The target surface covered by this binder is a largely nonpolar patch of prolines and aromatic rings, with charged loop residues along one edge. It belongs to a bacterial molybdopterin synthase sulfur carrier subunit, and the binder is an 83-residue helical miniprotein. All structures and outcomes here reflect how a computer model sees the interface, and none is measured in a laboratory.

Target sequence: MSLKVIVPTPLRPSLNNQDELSVDFEGTLKEFLLSLAQEYPKVSQYIFDDQKEVRKFINFYVNDQDIRDLDSTETILKSGDVLSIVPSIAGGCSGTF

Starting binder sequence: SPDDESSYSKEEKQRIYERIAELLIQALEELLKQVENGAEGEVEYEFTEEDLKDLPPWGVEMLKNMNKEMTKEINEELKKKKQ

Structure prediction before any mutation:
Amino acid sequence: MSLKVIVPTPLRPSLNNQDELSVDFEGTLKEFLLSLAQEYPKVSQYIFDDQKEVRKFINFYVNDQDIRDLDSTETILKSGDVLSIVPSIAGGCSGTF
Amino acid sequence: SPDDESSYSKEEKQRIYERIAELLIQALEELLKQVENGAEGEVEYEFTEEDLKDLPPWGVEMLKNMNKEMTKEINEELKKKKQ
């Protein structure tokens, strides 16, 4: 069993036209993202700013749970987990103003 | 009514949120291309009428607000690089 990574359609050209990756990885989300940035530099531009900080408008879900409700970038990824990389919609839910 | 997010079903709202996410990634890609191409001054992205045609007014407002915040953060990053 491997880690499944789901990306939005516009990022597929940066992932060899894959909308889903199966990766043999266990460790923290932070460690995974650093390894992803090495293998797919263009994806790194979408996720990280020039200071290697995750962009404020990008969010992550592990098994459909927002990582902010977990351990954030220290969240442990295991074989069989599903990681989703998406724009943050949370701020948009407050558009009732 | 089309101006009221709460009048939409959960399934309709989810579809609209997914379209907004798709459009935001499209905007991000274009903004980053402008940065890569050495844009003079600040970068920006405006959605076309075709992009917006399937969104209700509250969805258009949500998308534009999120794009404004995203664009602001990228431009702040550009300022730091130019110091």

The binder's first helix lays A21, L24 and I25 against target P87, with I25 also reaching P8 and P10. Farther along, binder L28 and L32 meet target Y46. From the third helix, binder M70, E73 and I74 gather around target F57, while binder E77 and K81 pair with target R55 and D50, respectively. Every change is made in the binder, and each variant is built on and compared with the best design so far.

Problem. Say whether L28A+K81Y raises predicted binding.

Solution. It doesn't; it lowers it. Binder L28 rests against target Y46 and F57, and K81 forms a salt bridge with target D50. Alanine offers the rings much less surface, and tyrosine has no positive charge. Either loss could matter, but the model cannot place this variant reliably, so its new contacts are unknown.

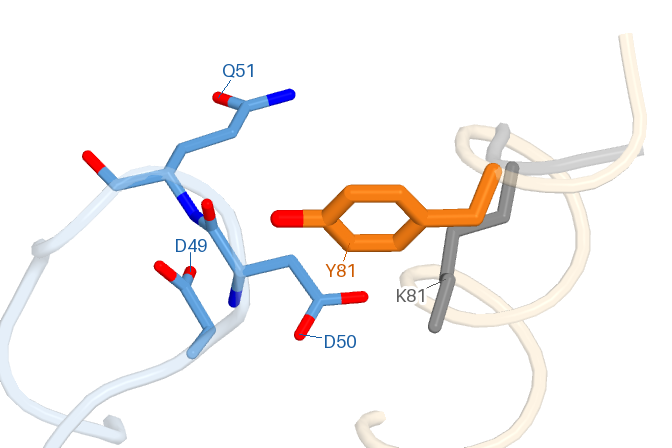
K81Y near target D49, D50 and Q51, overlaid on the earlier pose, with the old side chain gray, the new one orange and target residues blue. Each close-up shows one of several predicted models, with close polar atoms joined by dashes; the description keeps to bonds found in a majority of the models.

Problem. Which direction does the predicted affinity move with L28R+E36K?

Solution. Sharply downward, with no dependable pose. Arginine brings a charge to the nonpolar contact with target Y46 and F57. Binder E36 pairs with target K42, and a lysine there would turn attraction into repulsion. Both are plausible costs.

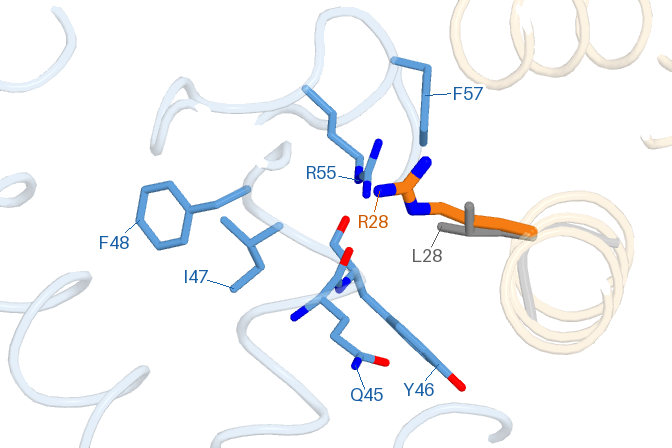
L28R overlaid on the earlier pose, near target Y46, R55 and F57.

Problem. What verdict would you give M70W+E73Y+E77R for predicted binding?

Solution. Very unfavourable; it falls steeply, and the binder's placement becomes uncertain. Binder M70 and E73 both lie against target F57, so two large rings arrive there together. E77R replaces the partner of target R55 with a like charge and may also disturb a hydrogen bond to the backbone of target D50. The three effects cannot be separated.

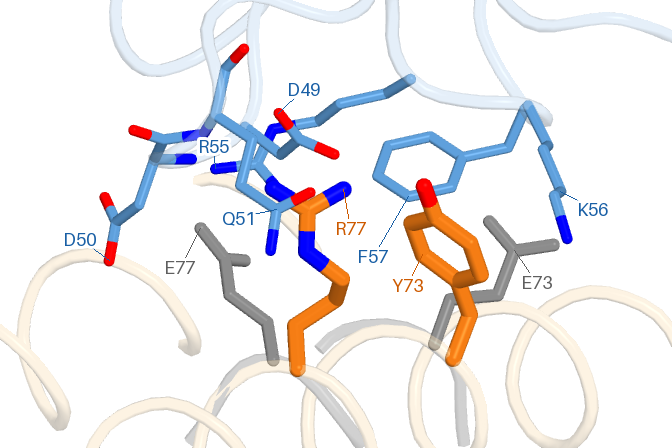
E77R and E73Y overlaid on the earlier pose, near target D50, R55, K56 and F57.

Problem. Say whether I25V+M70V+I74V raises predicted binding.

Solution. It doesn't; it lowers it. Binder I25 covers target P8, P10 and P87, while M70 and I74 cover F57. Valine keeps each position nonpolar but shortens its reach. Looser packing is a reasonable inference, though there is no reliable pose to confirm it.

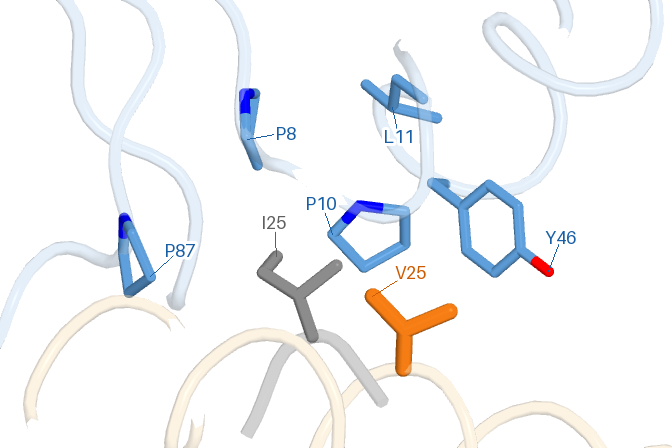
I25V beside target P8, P10, L11, Y46 and P87.

Problem. Which direction does the predicted affinity move with E73W+I74V+K81E?

Solution. Downward, and the model settles on no clear arrangement. Two binder contacts with target F57 are reshaped, one enlarged and one trimmed. K81E also puts a negative charge where lysine pairs with target D50, which may add repulsion.

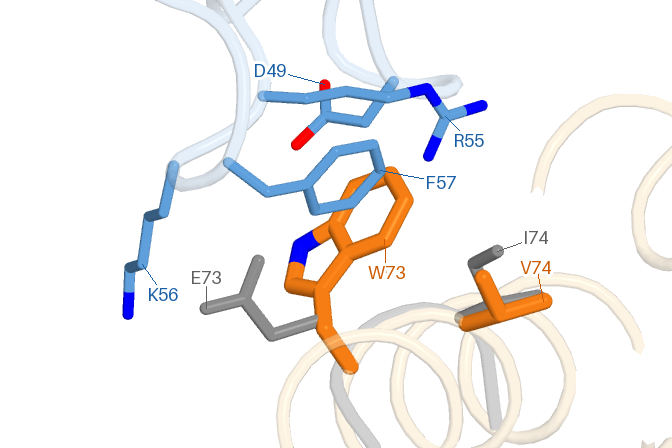
E73W and I74V overlaid on the earlier pose, near target R55, K56 and F57.

Problem. What verdict would you give A21E+L28E+A39E for predicted binding?

Solution. Unfavourable; it goes down, leaving the pose in doubt. Binder A21 touches target P87, and L28 touches Y46 and F57. Burying glutamate at either spot would strip water from a charge, which is usually costly. Binder A39 sits in a loop without lasting target contact and is a less obvious suspect.

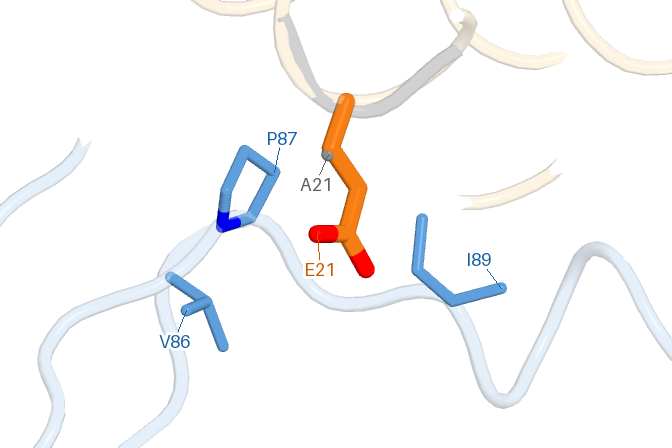
A21E overlaid on the earlier pose, near target V86, P87 and I89.

Problem. Say whether L24F+E73K raises predicted binding.

Solution. It doesn't; it lowers it. Binder L24 fits against target P87, where a rigid ring may be awkward. Binder E73 lies along target K56 and F57, so lysine would bring two positive charges close. Without a trustworthy pose, both explanations remain guesses.

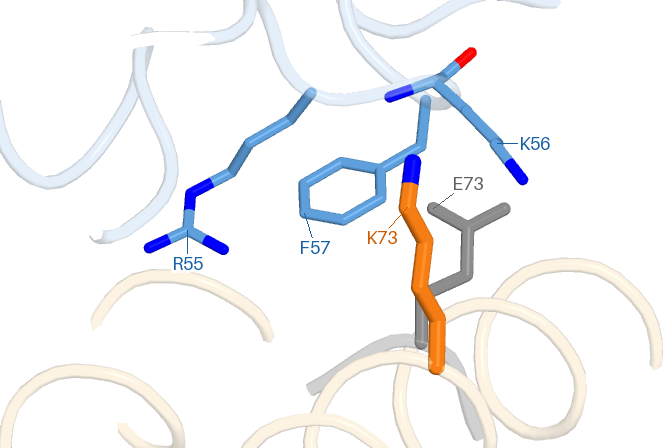
E73K overlaid on the earlier pose, near target R55, K56 and F57.

Problem. Which direction does the predicted affinity move with I20V+M62K+K80T?

Solution. Nowhere; it stays about level. Binder position 20 loses a faint touch on target I89. Position 62 trades a marginal contact with target C93 for packing against I89, and position 80, previously free, grazes target Q51. These small exchanges at the rim seem to matter little, and the starting design remains the best so far.

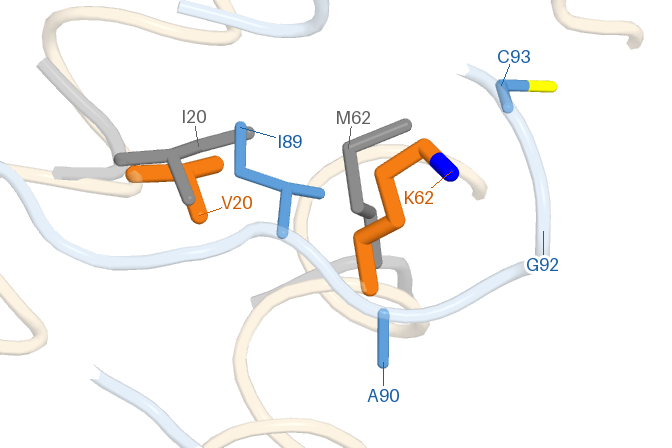
M62K and I20V near target I89, A90, G92 and C93.

Problem. What verdict would you give L28Y+M70L for predicted binding?

Solution. Very unfavourable; it drops a long way, and no firm pose emerges. Both binder positions touch target F57, and L28 also meets Y46. Tyrosine adds bulk and a hydroxyl, while leucine replaces flexible methionine with a shorter, branched chain. The result suggests that shape matters here as well as nonpolar character.

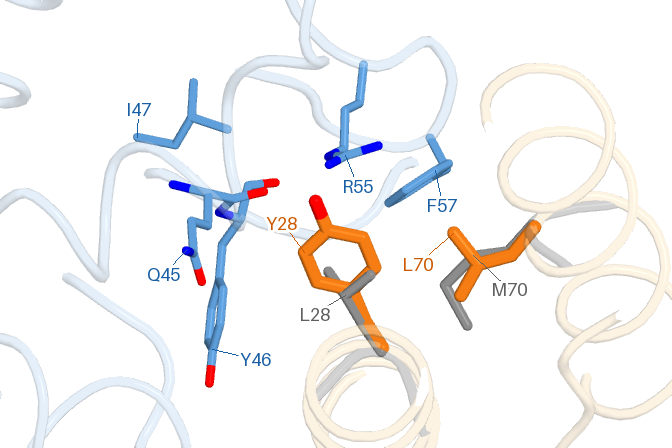
L28Y and M70L overlaid on the earlier pose, near target Y46, R55 and F57.

Problem. Say whether E22D+Q26M raises predicted binding.

Solution. It does, by a large margin. Binder E22 and Q26 only brush target P10, whereas D22 and M26 both sit against it, and D22 hydrogen-bonds to the backbone of target T9. The shorter aspartate apparently holds its carboxylate at a useful distance, and methionine suits the nonpolar proline ring. The credit belongs to the pair, and both changes are carried forward.

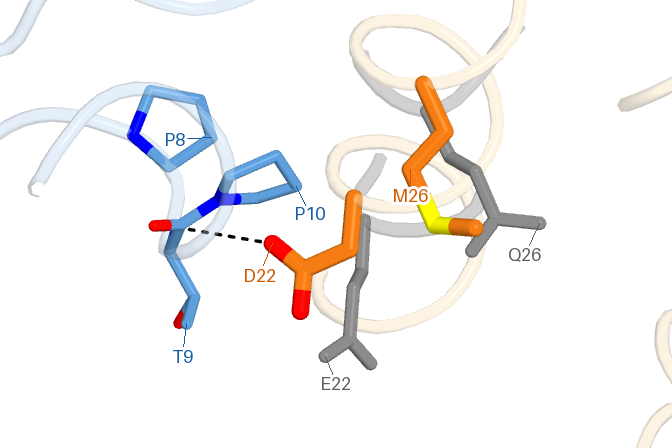
E22D and Q26M beside target P8, T9 and P10.

Problem. Which direction does the predicted affinity move with E18R+E73Y+E77V?

Solution. Steeply downward, with the pose unresolved. Binder E18 has no regular target partner. In the best design so far, E73 hydrogen-bonds to the backbone of target K56, and E77 bonds to the backbone of D50 and pairs with R55. Valine cannot form that salt bridge, a likely cost, although the other changes may contribute.

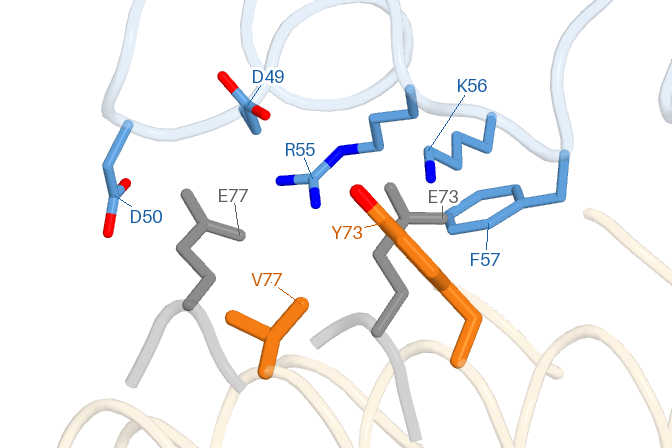
E73Y and E77V near target D50, R55, K56 and F57.

Problem. What verdict would you give E18N+E29N for predicted binding?

Solution. Very unfavourable; it falls heavily, and the model loses track of where the binder sits. Binder E29 leans on target Y46, while E18 makes no consistent contact. Asparagine is a poor helix former, so two of them might unsettle the first helix. The contacts alone do not explain so large a drop.

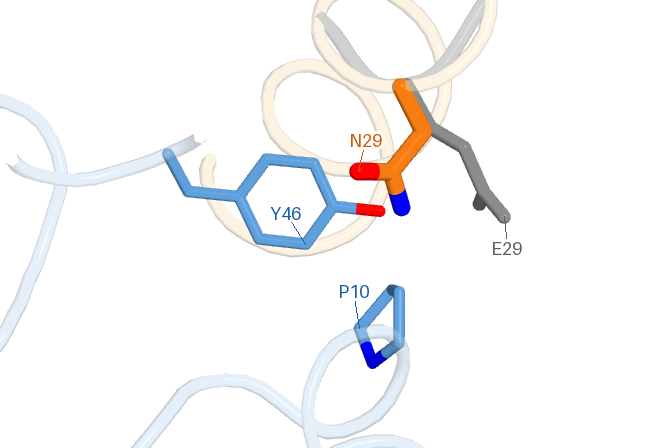
E29N overlaid on the earlier pose, near target P10 and Y46.

Problem. Say whether L24I+M70P+E77A raises predicted binding.

Solution. It doesn't; it lowers it greatly, leaving no credible pose. Proline at binder position 70 probably distorts the helix facing target F57. Alanine at 77 cannot pair with target R55, and isoleucine at 24 presents a different shape to target P87.

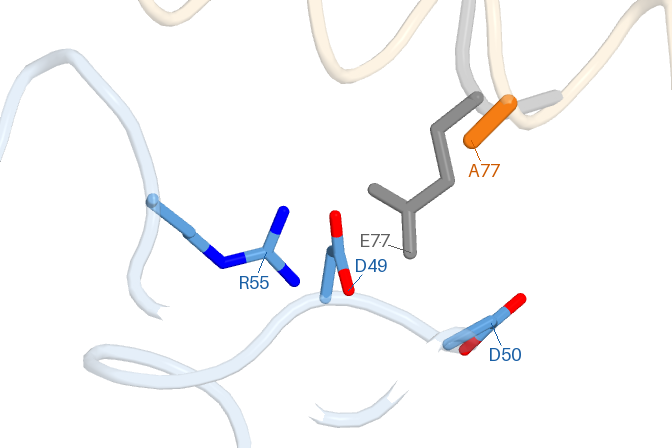
E77A overlaid on the earlier pose, near target D49, D50 and R55.

Problem. Which direction does the predicted affinity move with Y17F+A21I+M66I?

Solution. Far downward, and the new contacts cannot be read. Binder Y17 touches target I89, A21 touches P87, and M66 spans P87, S88 and I89. Y17F removes only a hydroxyl, but two branched isoleucines may crowd this stretch of the target.

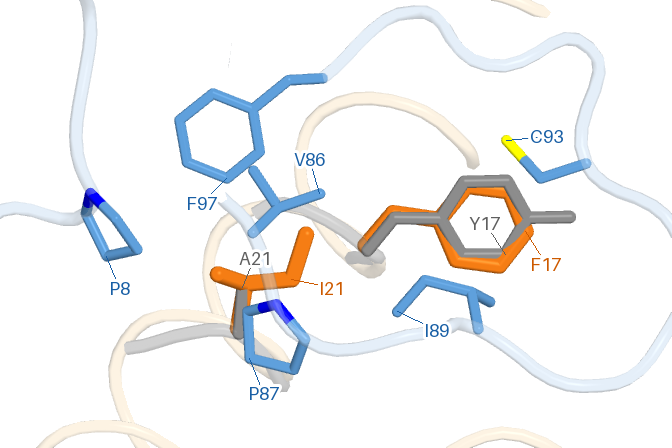
A21I and Y17F overlaid on the earlier pose, near target P8, P87, I89 and F97.

Problem. What verdict would you give Y17R+I25F+E29G for predicted binding?

Solution. Favourable; it goes up. Binder F25 keeps isoleucine's contacts with target P8, P10, L11 and P87 and extends to I58, I85 and V86, suggesting that the ring fills a nonpolar hollow. Position 17 leaves target I89, with the arginine lying against F97 and hydrogen-bonding to the backbone of T96. Binder I20 and M66 also pick up target F97, and D22 gains a further hydrogen bond to target T9. Binder G29 keeps only a slight touch on target Y46. No change is tested alone, and all three are carried forward.

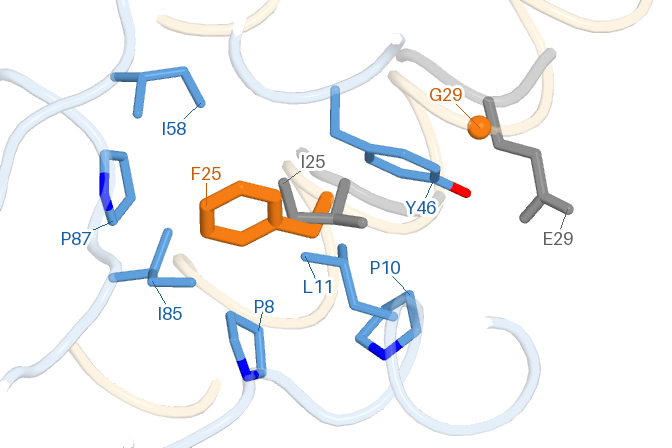
I25F and E29G near target P8, P10, L11, Y46, I58, I85 and P87.

Problem. Say whether A21T+E73Y+K80R raises predicted binding.

Solution. It does. Binder T21 adds target P8 to alanine's contact with P87. Binder Y73 lies against target K56 and F57, where glutamate in the best design so far meets only F57. Binder R80, at a previously unengaged position, forms a salt bridge with target D50 as K81 gives up its own. Elsewhere, binder D22 gains packing on target T9 and M62 on F97, while L32 loses target Y46. All three changes are kept. E73Y also appears in two much poorer variants, both of which replace E77, so the loss of that glutamate is the likelier problem there.

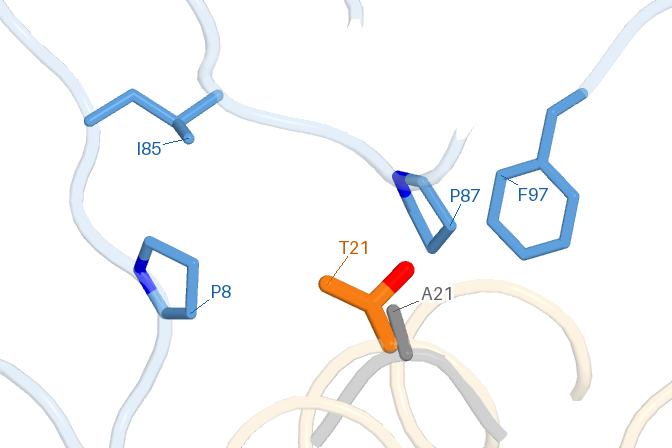
A21T beside target P8, I85, P87 and F97.

This last variant is the best design overall, with a confidently modelled interface and far better predicted binding than the start. It carries Y17R+A21T+E22D+I25F+Q26M+E29G+E73Y+K80R.

Final binder sequence: SPDDESSYSKEEKQRIRERITDLLFMALGELLKQVENGAEGEVEYEFTEEDLKDLPPWGVEMLKNMNKEMTKYINEELKRKKQ

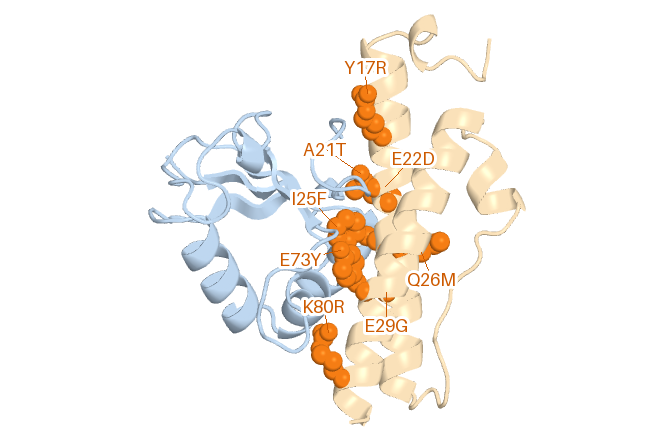
The whole final complex, with the target pale blue, the binder pale orange and side chains that differ from the start as orange spheres.

Because the changes come in groups, the lessons for single positions are inferences. Around target P8, P10, I85 and P87, the predictions favor a large nonpolar ring at binder position 25, a small uncharged residue at 21 and leucine at 24. They favor aspartate at 22 for hydrogen bonding to target T9. Methionine at 26 arrives with it but has no steady contact in the final model. Binder R17, I20, M62 and M66 together cover target F97.

Around target Y46 and F57, the predictions favor keeping binder L28, M70 and I74, since every variant replacing any of them fares worse, and tyrosine is accommodated at 73. At the charged edge, they favor glutamate at 77 for target R55 and a positive side chain at 80 or 81 for target D50. They argue against burying charges in the nonpolar patch, reversing the charges in these salt bridges, shrinking the central nonpolar side chains or putting proline into a contact helix.